A binder for this mRNA interferase faces a chemically mixed surface, where charged, polar and aromatic side chains lie close together on strands and loops. Burying any polar group there costs it its water, and the problem is to repay that cost while also matching the shape of the surface.

The target sequence is: MGVGRVDMTPRPITGEIWWAQPDSTVGREQFGRRPVLIVSNEQYHQVVTTLVITVPLTTTDRGWSNHVRVCPEGLGRASFAMTEQVRTISRQRLVERIGRVDSQTMAEVRMWISDWIR

The starting binder, a 124-residue nanobody, is: DVQLVESGGGLVQPGGSLRLSCAYSGSSSIIDEMDWYRQAPGKERELVAGIDLWDADYADSTNYADSVKGRFTISRDSAKNTVYLQMNSLKPEDTAVYYCNAEVWEGLLDYNYWGQGTQVTVSS

Folding the sequences together gives this model.
């Protein structure tokens, strides 16, 4: 029968913010972790089990409407989701959940991503 | 700690070119983002250009203020731990002290490091 094991595989949910690591730091200390916002939906997560679609955050306020302001509890300051930099990354780059954004913020982020694509 | 040293400033005539360098050192942390700012006398410091360095799977992402787009180019040389700002078609309104800034995320904190600045003067 089955044997219970601790499962450390990341299980992201849309609207969550996670610390993510650089992919090419093989054999190095994992510094420079950066927050990303999970924008892929639950159907994507059920079908595409090794990837997530993300938007990276920056603390630099460039004054652009497509850099959507976010203030999650797990970050020490306001940040901006750079919607033009939407990226698909491996779930193994996800390190630790920080928090989540509210539904209004997610709607704005998704609207910008949709505008870039259609 | 990250130390930043700007160089390459100077006096240039309108229409001329300069290349600024920002050498970074002293950190075991991966620098996530580097930006150039400038400050003219009596004015607020303003963002000029930025380069996002963190994601090894994607090309560096660059951005520019509208006032310099098409004239300035930010780039990096990882082997030299240096970020460059190539400034072409310089105008008198580009006269300012130029500062580089590095953003580093370390644990739950973010840090911003600043250089001492380099003067650019465009004389008509």
């Amino acid at each position: 029968m089955g044997v219970g094991r601790v499962d450390m595989t990341p299980r992201p949910i849309t609207g969550e913010i996670w610390w993510a690591q650089p992919d090419s730091t093989v054999g190095r200390e994992q510094f420079g972790r950066r927050p990303v916002l999970i924008v892929s939906n639950e159907q994507y997560h059920q079908v595409v089990t090794t990837l997530v679609i993300t938007v990276p955050l920056t603390t630099t306020d460039r004054g652009w409407s497509n850099h959507v302001r976010v203030c999650p509890e797990g970050l020490g300051r306001a940040s901006f989701a750079m919607t033009e930099q939407v990226r698909t990354i491996s779930r193994q780059r996800l390190v630790e959940r920080i928090g989540r954004v509210d539904s209004q913020t997610m709607a704005e982020v998704r609207m910008w991503i949709s505008d870039w694509i259609r | 700690d990250v130390q930043l040293v700007e160089s390459g400033g100077g006096l240039v005539q309108p229409g001329g070119s300069l290349r600024l360098s920002c050498a970074y050192s002293g950190s075991s942390s991966i620098i996530d983002e580097m930006d150039w700012y400038r400050q003219a006398p009596g004015k607020e410091r303003e963002l000029v250009a930025g380069i996002d360095l963190w994601d090894a799977d994607y090309a560096d992402s660059t951005n520019y203020a509208d006032s310099v787009k098409g004239r300035f180019t930010i780039s990096r040389d990882s082997a030299k731990n240096t970020v460059y700002l190539q400034m072409n078609s310089l105008k008198p309104e580009d006269t300012a002290v130029y500062y580089c800034n590095a953003e580093v995320w370390e644990g739950l904190l973010d840090y911003n490091y600043w250089g001492q600045g380099t003067q650019v003067t465009v004389s008509s």

Residues are numbered sequentially along each chain, without an antibody numbering scheme. All structures and effects on binding are computed, and none has been tested by experiment. Each step makes substitutions in the binder and is compared with the parent, the best design so far. The starting design has no reliably modeled position on the target.

## Step 1: D32Q, W54D and E103Y

These substitutions, one in each of the binder's three complementarity-determining regions (CDRs), give a predicted loss. They remove acids from CDR1 and CDR3 and replace a CDR2 indole with a carboxylate. Neither design docks convincingly, so contacts cannot explain the result.

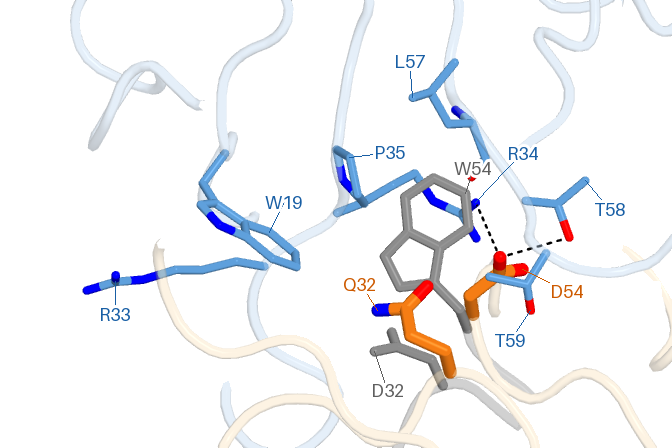
W54D and D32Q near target Trp19, Arg33, Arg34 and Thr58, with the old binder laid onto the new pose; old side chains are gray, new ones orange and target residues blue. Each close-up shows one of several predicted models, with close polar atoms joined by dashes; a bond that most other predictions lack is treated as absent in the text.

## Step 2: D55G, D57R and Y58D

This CDR2 variant ranks lower. It makes the loop less acidic overall and removes an aromatic ring, but its placement remains uncertain and no substitution can be singled out.

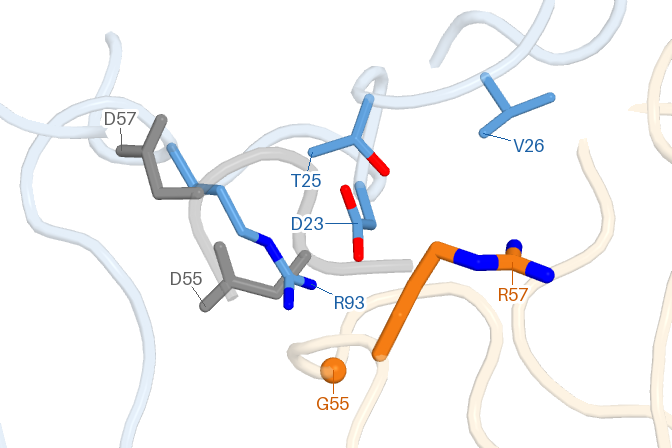
D57R and D55G near target Asp23, Thr25, Val26 and Arg93, with the old binder laid onto the new pose.

## Step 3: D52E, D55E and A56K

Predicted binding is weaker with these substitutions. Lengthening two CDR2 acids and adding a lysine still yields no dependable interface to interpret.

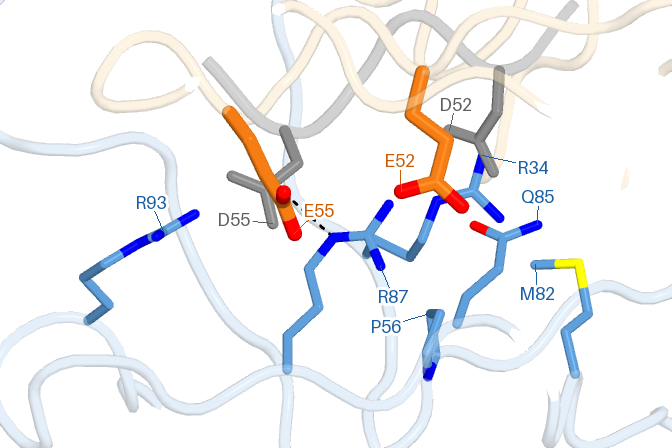
D55E and D52E near target Arg34, Gln85, Arg87 and Arg93.

## Step 4: S28D and D52S

The pair is predicted to be deleterious. It effectively moves a negative charge from CDR2 to CDR1, and the binding mode stays unresolved. The starting design remains the parent.

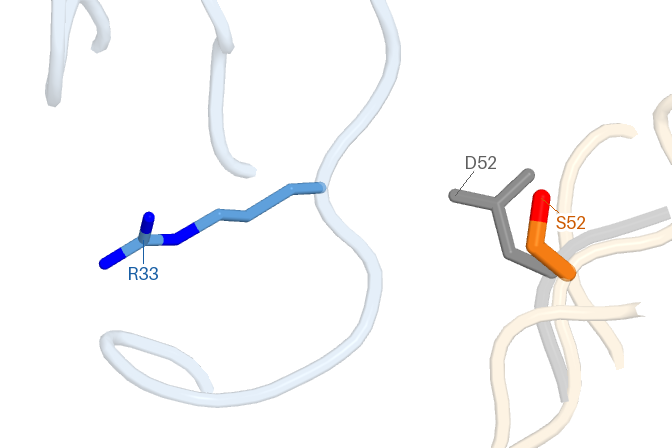
D52S near target Arg33, with the old binder laid onto the new pose.

## Step 5: S29Y

S29Y alone brings a predicted gain and is carried forward. The binder now adopts a defined pose, in which Tyr29 of CDR1 lies against Phe31 in a target loop. A tyrosine ring offers a broad face that serine lacks, and this aromatic contact plausibly anchors the binder.

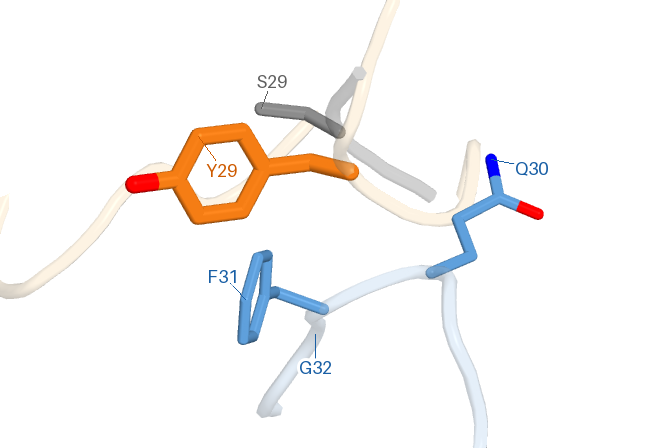
S29Y beside target Gln30, Phe31 and Gly32.

## Step 6: I30G and D110E

Together these are predicted to destabilize the complex. In the parent, binder Ile30 rests against target Gln30 and forms a backbone hydrogen bond with Phe31. In CDR3, Asp110 touches target Thr59 and forms a salt bridge with Arg77. The variant loses the defined pose, and either substitution could be responsible.

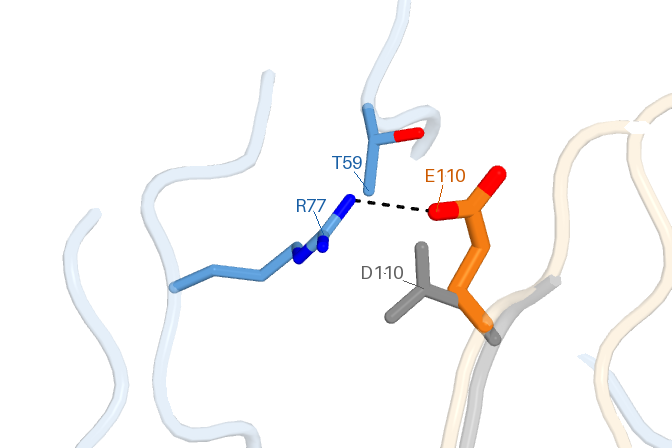
D110E beside target Thr59 and Arg77.

## Step 7: D110E

On its own, D110E also ranks lower, and the pose again becomes uncertain. Glutamate keeps the charge but adds a methylene group. In this parent, the extra length may suit the arrangement around target Thr59 and Arg77 less well.

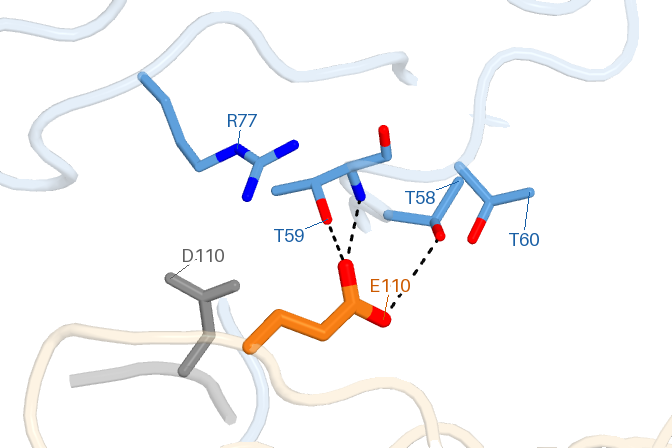
D110E with target Thr58, Thr59, Thr60 and Arg77.

## Step 8: D57L, D110F and N112D

The combination causes a large predicted loss. Binder Asp57 had paired with Arg93 on a target helix, despite lying near the like-charged Asp23, while Asn112 only grazed target Thr59 and Arg77. Hydrophobic residues at 57 and 110 can sustain neither the Arg93 nor the Arg77 salt bridge. That may explain why the pose dissolves, although the individual effects are inseparable.

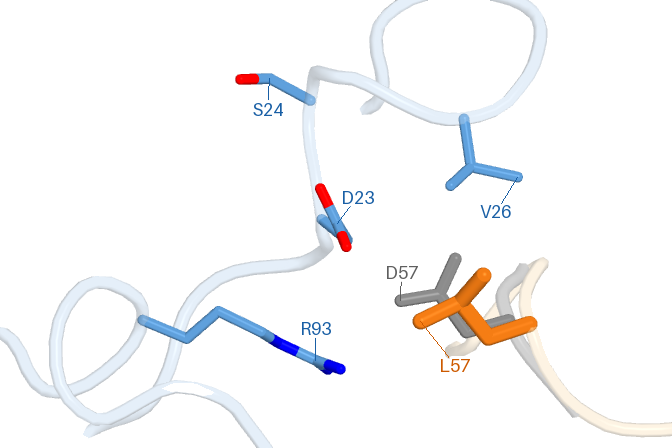
D57L near target Asp23, Ser24, Val26 and Arg93.

## Step 9: S28V, I30Y and D110E

Predicted binding is much weaker for this variant, which has no settled pose. In the parent, binder Ser28 and Ile30 both make backbone hydrogen bonds with target Phe31. Bulkier side chains might disturb that close approach, but D110E, already unfavorable in this parent, confounds the comparison.

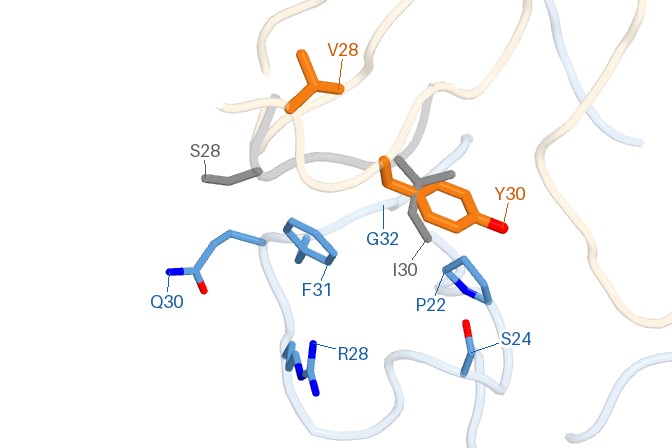
I30Y and S28V near target Pro22, Gln30, Phe31 and Gly32.

## Step 10: I30G

I30G alone is predicted to be strongly deleterious, and the model no longer places the binder reliably. Glycine can still form backbone hydrogen bonds, but it removes the side chain beside target Gln30 and makes CDR1 more flexible. Isoleucine therefore probably both fills space and steadies the backbone against Phe31. The contacts do not explain why the loss is greater than in step 6.

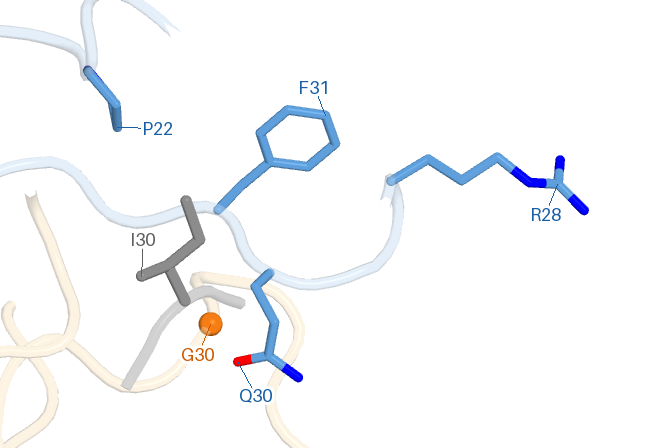
I30G near target Pro22, Arg28, Gln30 and Phe31.

## Step 11: D55Q

With D55Q, the design ranks far lower. Binder Asp55 forms salt bridges with target Arg87, on a strand, and with Arg93. Glutamine is polar but longer and uncharged, and with it the defined pose disappears. This isolated substitution suggests that the arginine pair needs a well-placed negative charge.

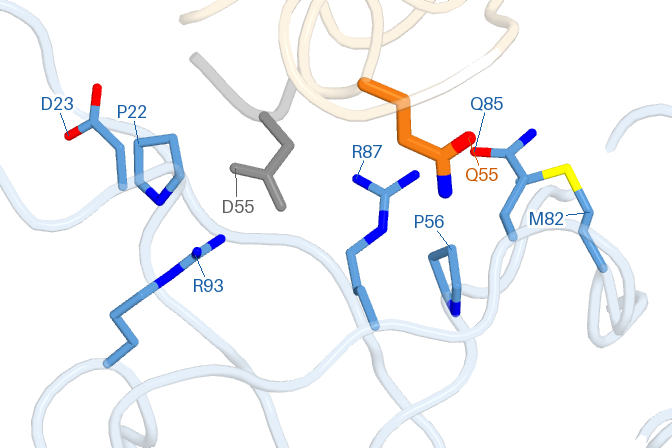
D55Q near target Asp23, Gln85, Arg87 and Arg93, with the variant laid onto the earlier design's pose.

## Step 12: E33M, L108E and N112H

These substitutions are predicted to stabilize the complex, and all enter the parent. Binder Glu33 had formed salt bridges with target Arg34 and Arg62 and hydrogen bonds with Thr58 and Thr60. Met33 merely brushes Arg34, Thr58, Arg62 and Met82, but may be cheaper to bury.

In CDR3, Glu108 retains the leucine's contact with target Trp19 and adds a salt bridge with Arg33, although it lies near the like-charged Glu96. His112 turns a marginal contact into a hydrogen bond with target Thr59. Elsewhere, binder Asp52 gains a salt bridge with Arg87 and Trp54 meets Arg93, while Asp57 loses its bridge to Arg93. With so much rearranged, the gain belongs to the set.

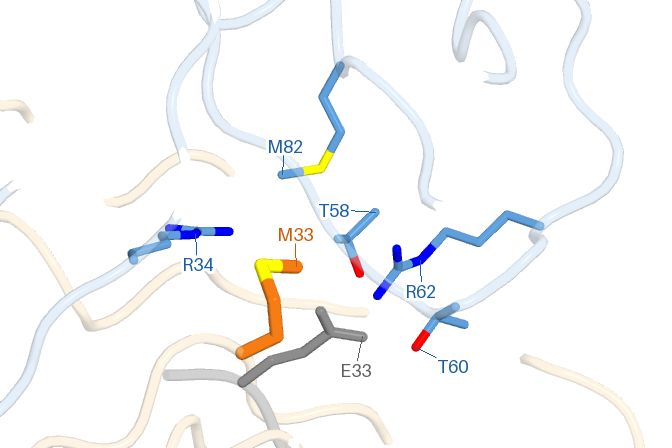
E33M among target Arg34, Thr58, Thr60, Arg62 and Met82.

## Step 13: Y29L, D35N and Y58V

A large predicted loss follows these substitutions, and the pose becomes indeterminate. Leu29 removes the ring facing target Phe31, and Asn35 neutralizes the acid paired with Arg62. Val58 replaces a tyrosine that lay along target Arg87 and hydrogen-bonded to the Thr88 backbone. Each looks costly despite the new residue's related chemistry, but none is tested alone.

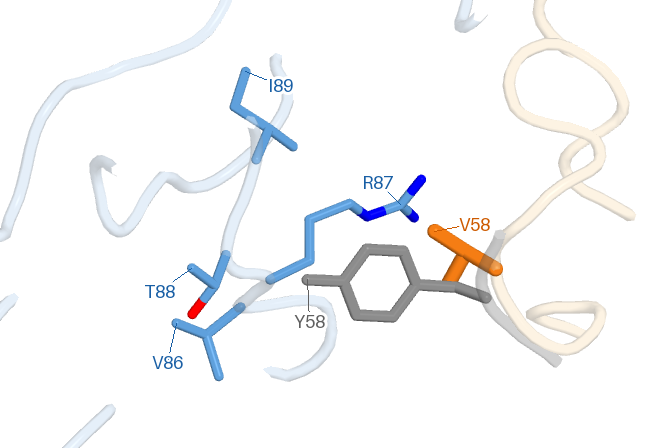
Y58V beside target Val86, Arg87, Thr88 and Ile89.

## Step 14: D32S and L109E

The pair is predicted to be beneficial and is retained. Binder Ser32 still touches target Arg34 but gives up the aspartate's salt bridge, and position 109 makes no persistent contact before or after. Binder Trp54 gains a hydrogen bond to the target Gly32 backbone, while Asp52 loses its bridge to Arg87 and Asp55 is no longer close to Asp23. These shifts do not clearly explain the gain, though the Asp32 salt bridge appears dispensable.

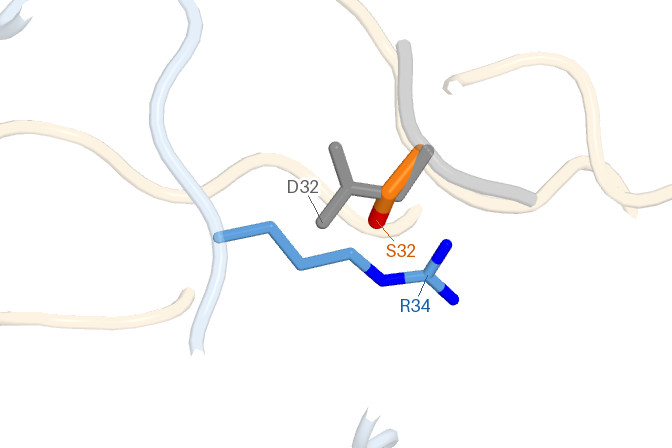
D32S beside target Arg34.

## Step 15: D52S, E106G and D110E

Predicted binding is stronger, and this variant becomes the parent. Binder Ser52 keeps its hydrogen bond with target Gln85 while relinquishing a salt bridge with Arg34. Position 106 has no lasting contact in either form. Glu110 leaves target Arg77 and extends the aspartate's hydrogen bonding from Thr59 to Thr58, Thr60 and the Thr59 backbone. Binder Glu103 also gains a salt bridge with Arg62, against which Met33 now settles.

D110E was unfavorable in step 7, so its effect may depend on its surroundings, including His112. Its longer reach appears to suit the threonines here, although the accompanying substitutions could account for the gain.

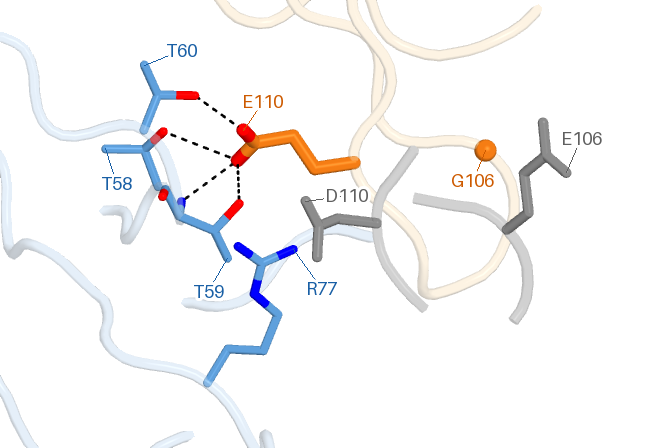
D110E and E106G, with target Thr58, Thr59, Thr60 and Arg77.

## Step 16: Y58W and E110L

This variant ranks lower and is not retained. Binder Trp58 still lies against target Arg87 but lacks the tyrosine's hydrogen bond to the Thr88 backbone. Leu110 touches Thr58 but cannot hydrogen-bond through its side chain. Binder Ser28 and Tyr29 also lose contacts with Phe31. Nonpolar contact seems a poor replacement for these hydrogen bonds, though the two effects cannot be separated.

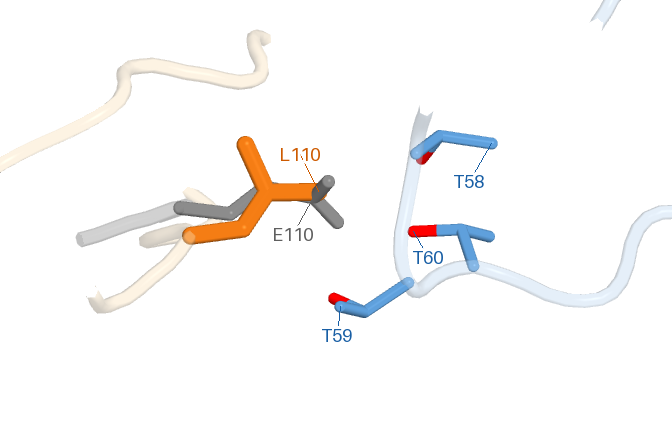
E110L beside target Thr58, Thr59 and Thr60.

## The resulting design

The best design is that of step 15, which ranks far above the start and has a confidently modeled interface. It carries S29Y, D32S, E33M, D52S, E106G, L108E, L109E, D110E and N112H.

Its sequence is: DVQLVESGGGLVQPGGSLRLSCAYSGSSYIISMMDWYRQAPGKERELVAGISLWDADYADSTNYADSVKGRFTISRDSAKNTVYLQMNSLKPEDTAVYYCNAEVWGGEEEYHYWGQGTQVTVSS

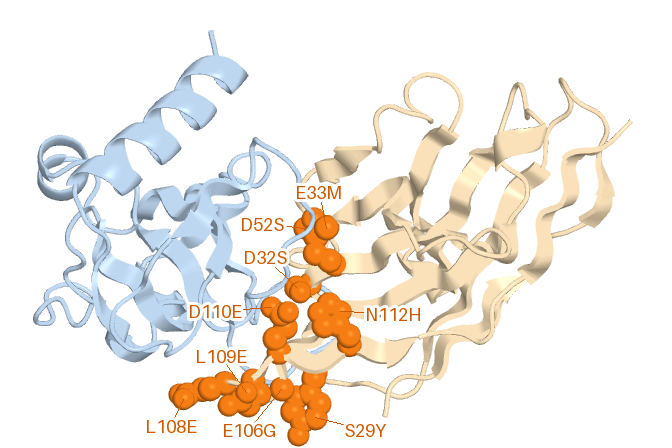
The whole final complex, with the target pale blue, the binder pale orange and side chains that differ from the start as orange spheres.

The predictions favor a binder that grips the target's Phe31 loop with an aromatic ring at 29, isoleucine at 30 and backbone hydrogen bonds from 28 and 30. They also favor aspartate at 55, facing target Arg87 and Arg93. Single substitutions support the choices at 29, 30 and 55.

The remaining preferences rest on combined substitutions and modeled contacts. Binder Trp54 and Tyr58 lie along the same arginines, with Tyr58 also bonding to the target backbone, and Trp105 covers target Trp19 and Pro35. Acids at 35 and 103 meet target Arg62, and Glu108 meets Arg33. The target's Thr58 to Thr60 stretch suits hydrogen-bonding partners such as Glu110 and His112.

The models disfavor glycine at 30 and glutamine at 55 and, less certainly, a hydrophobic residue at 110 or the loss of tyrosine at 29 or 58. Placement seems to matter more than an abundance of salt bridges, since designs with neutral residues at 32, 33 and 52 rank higher despite surrendering pairings with target Arg34.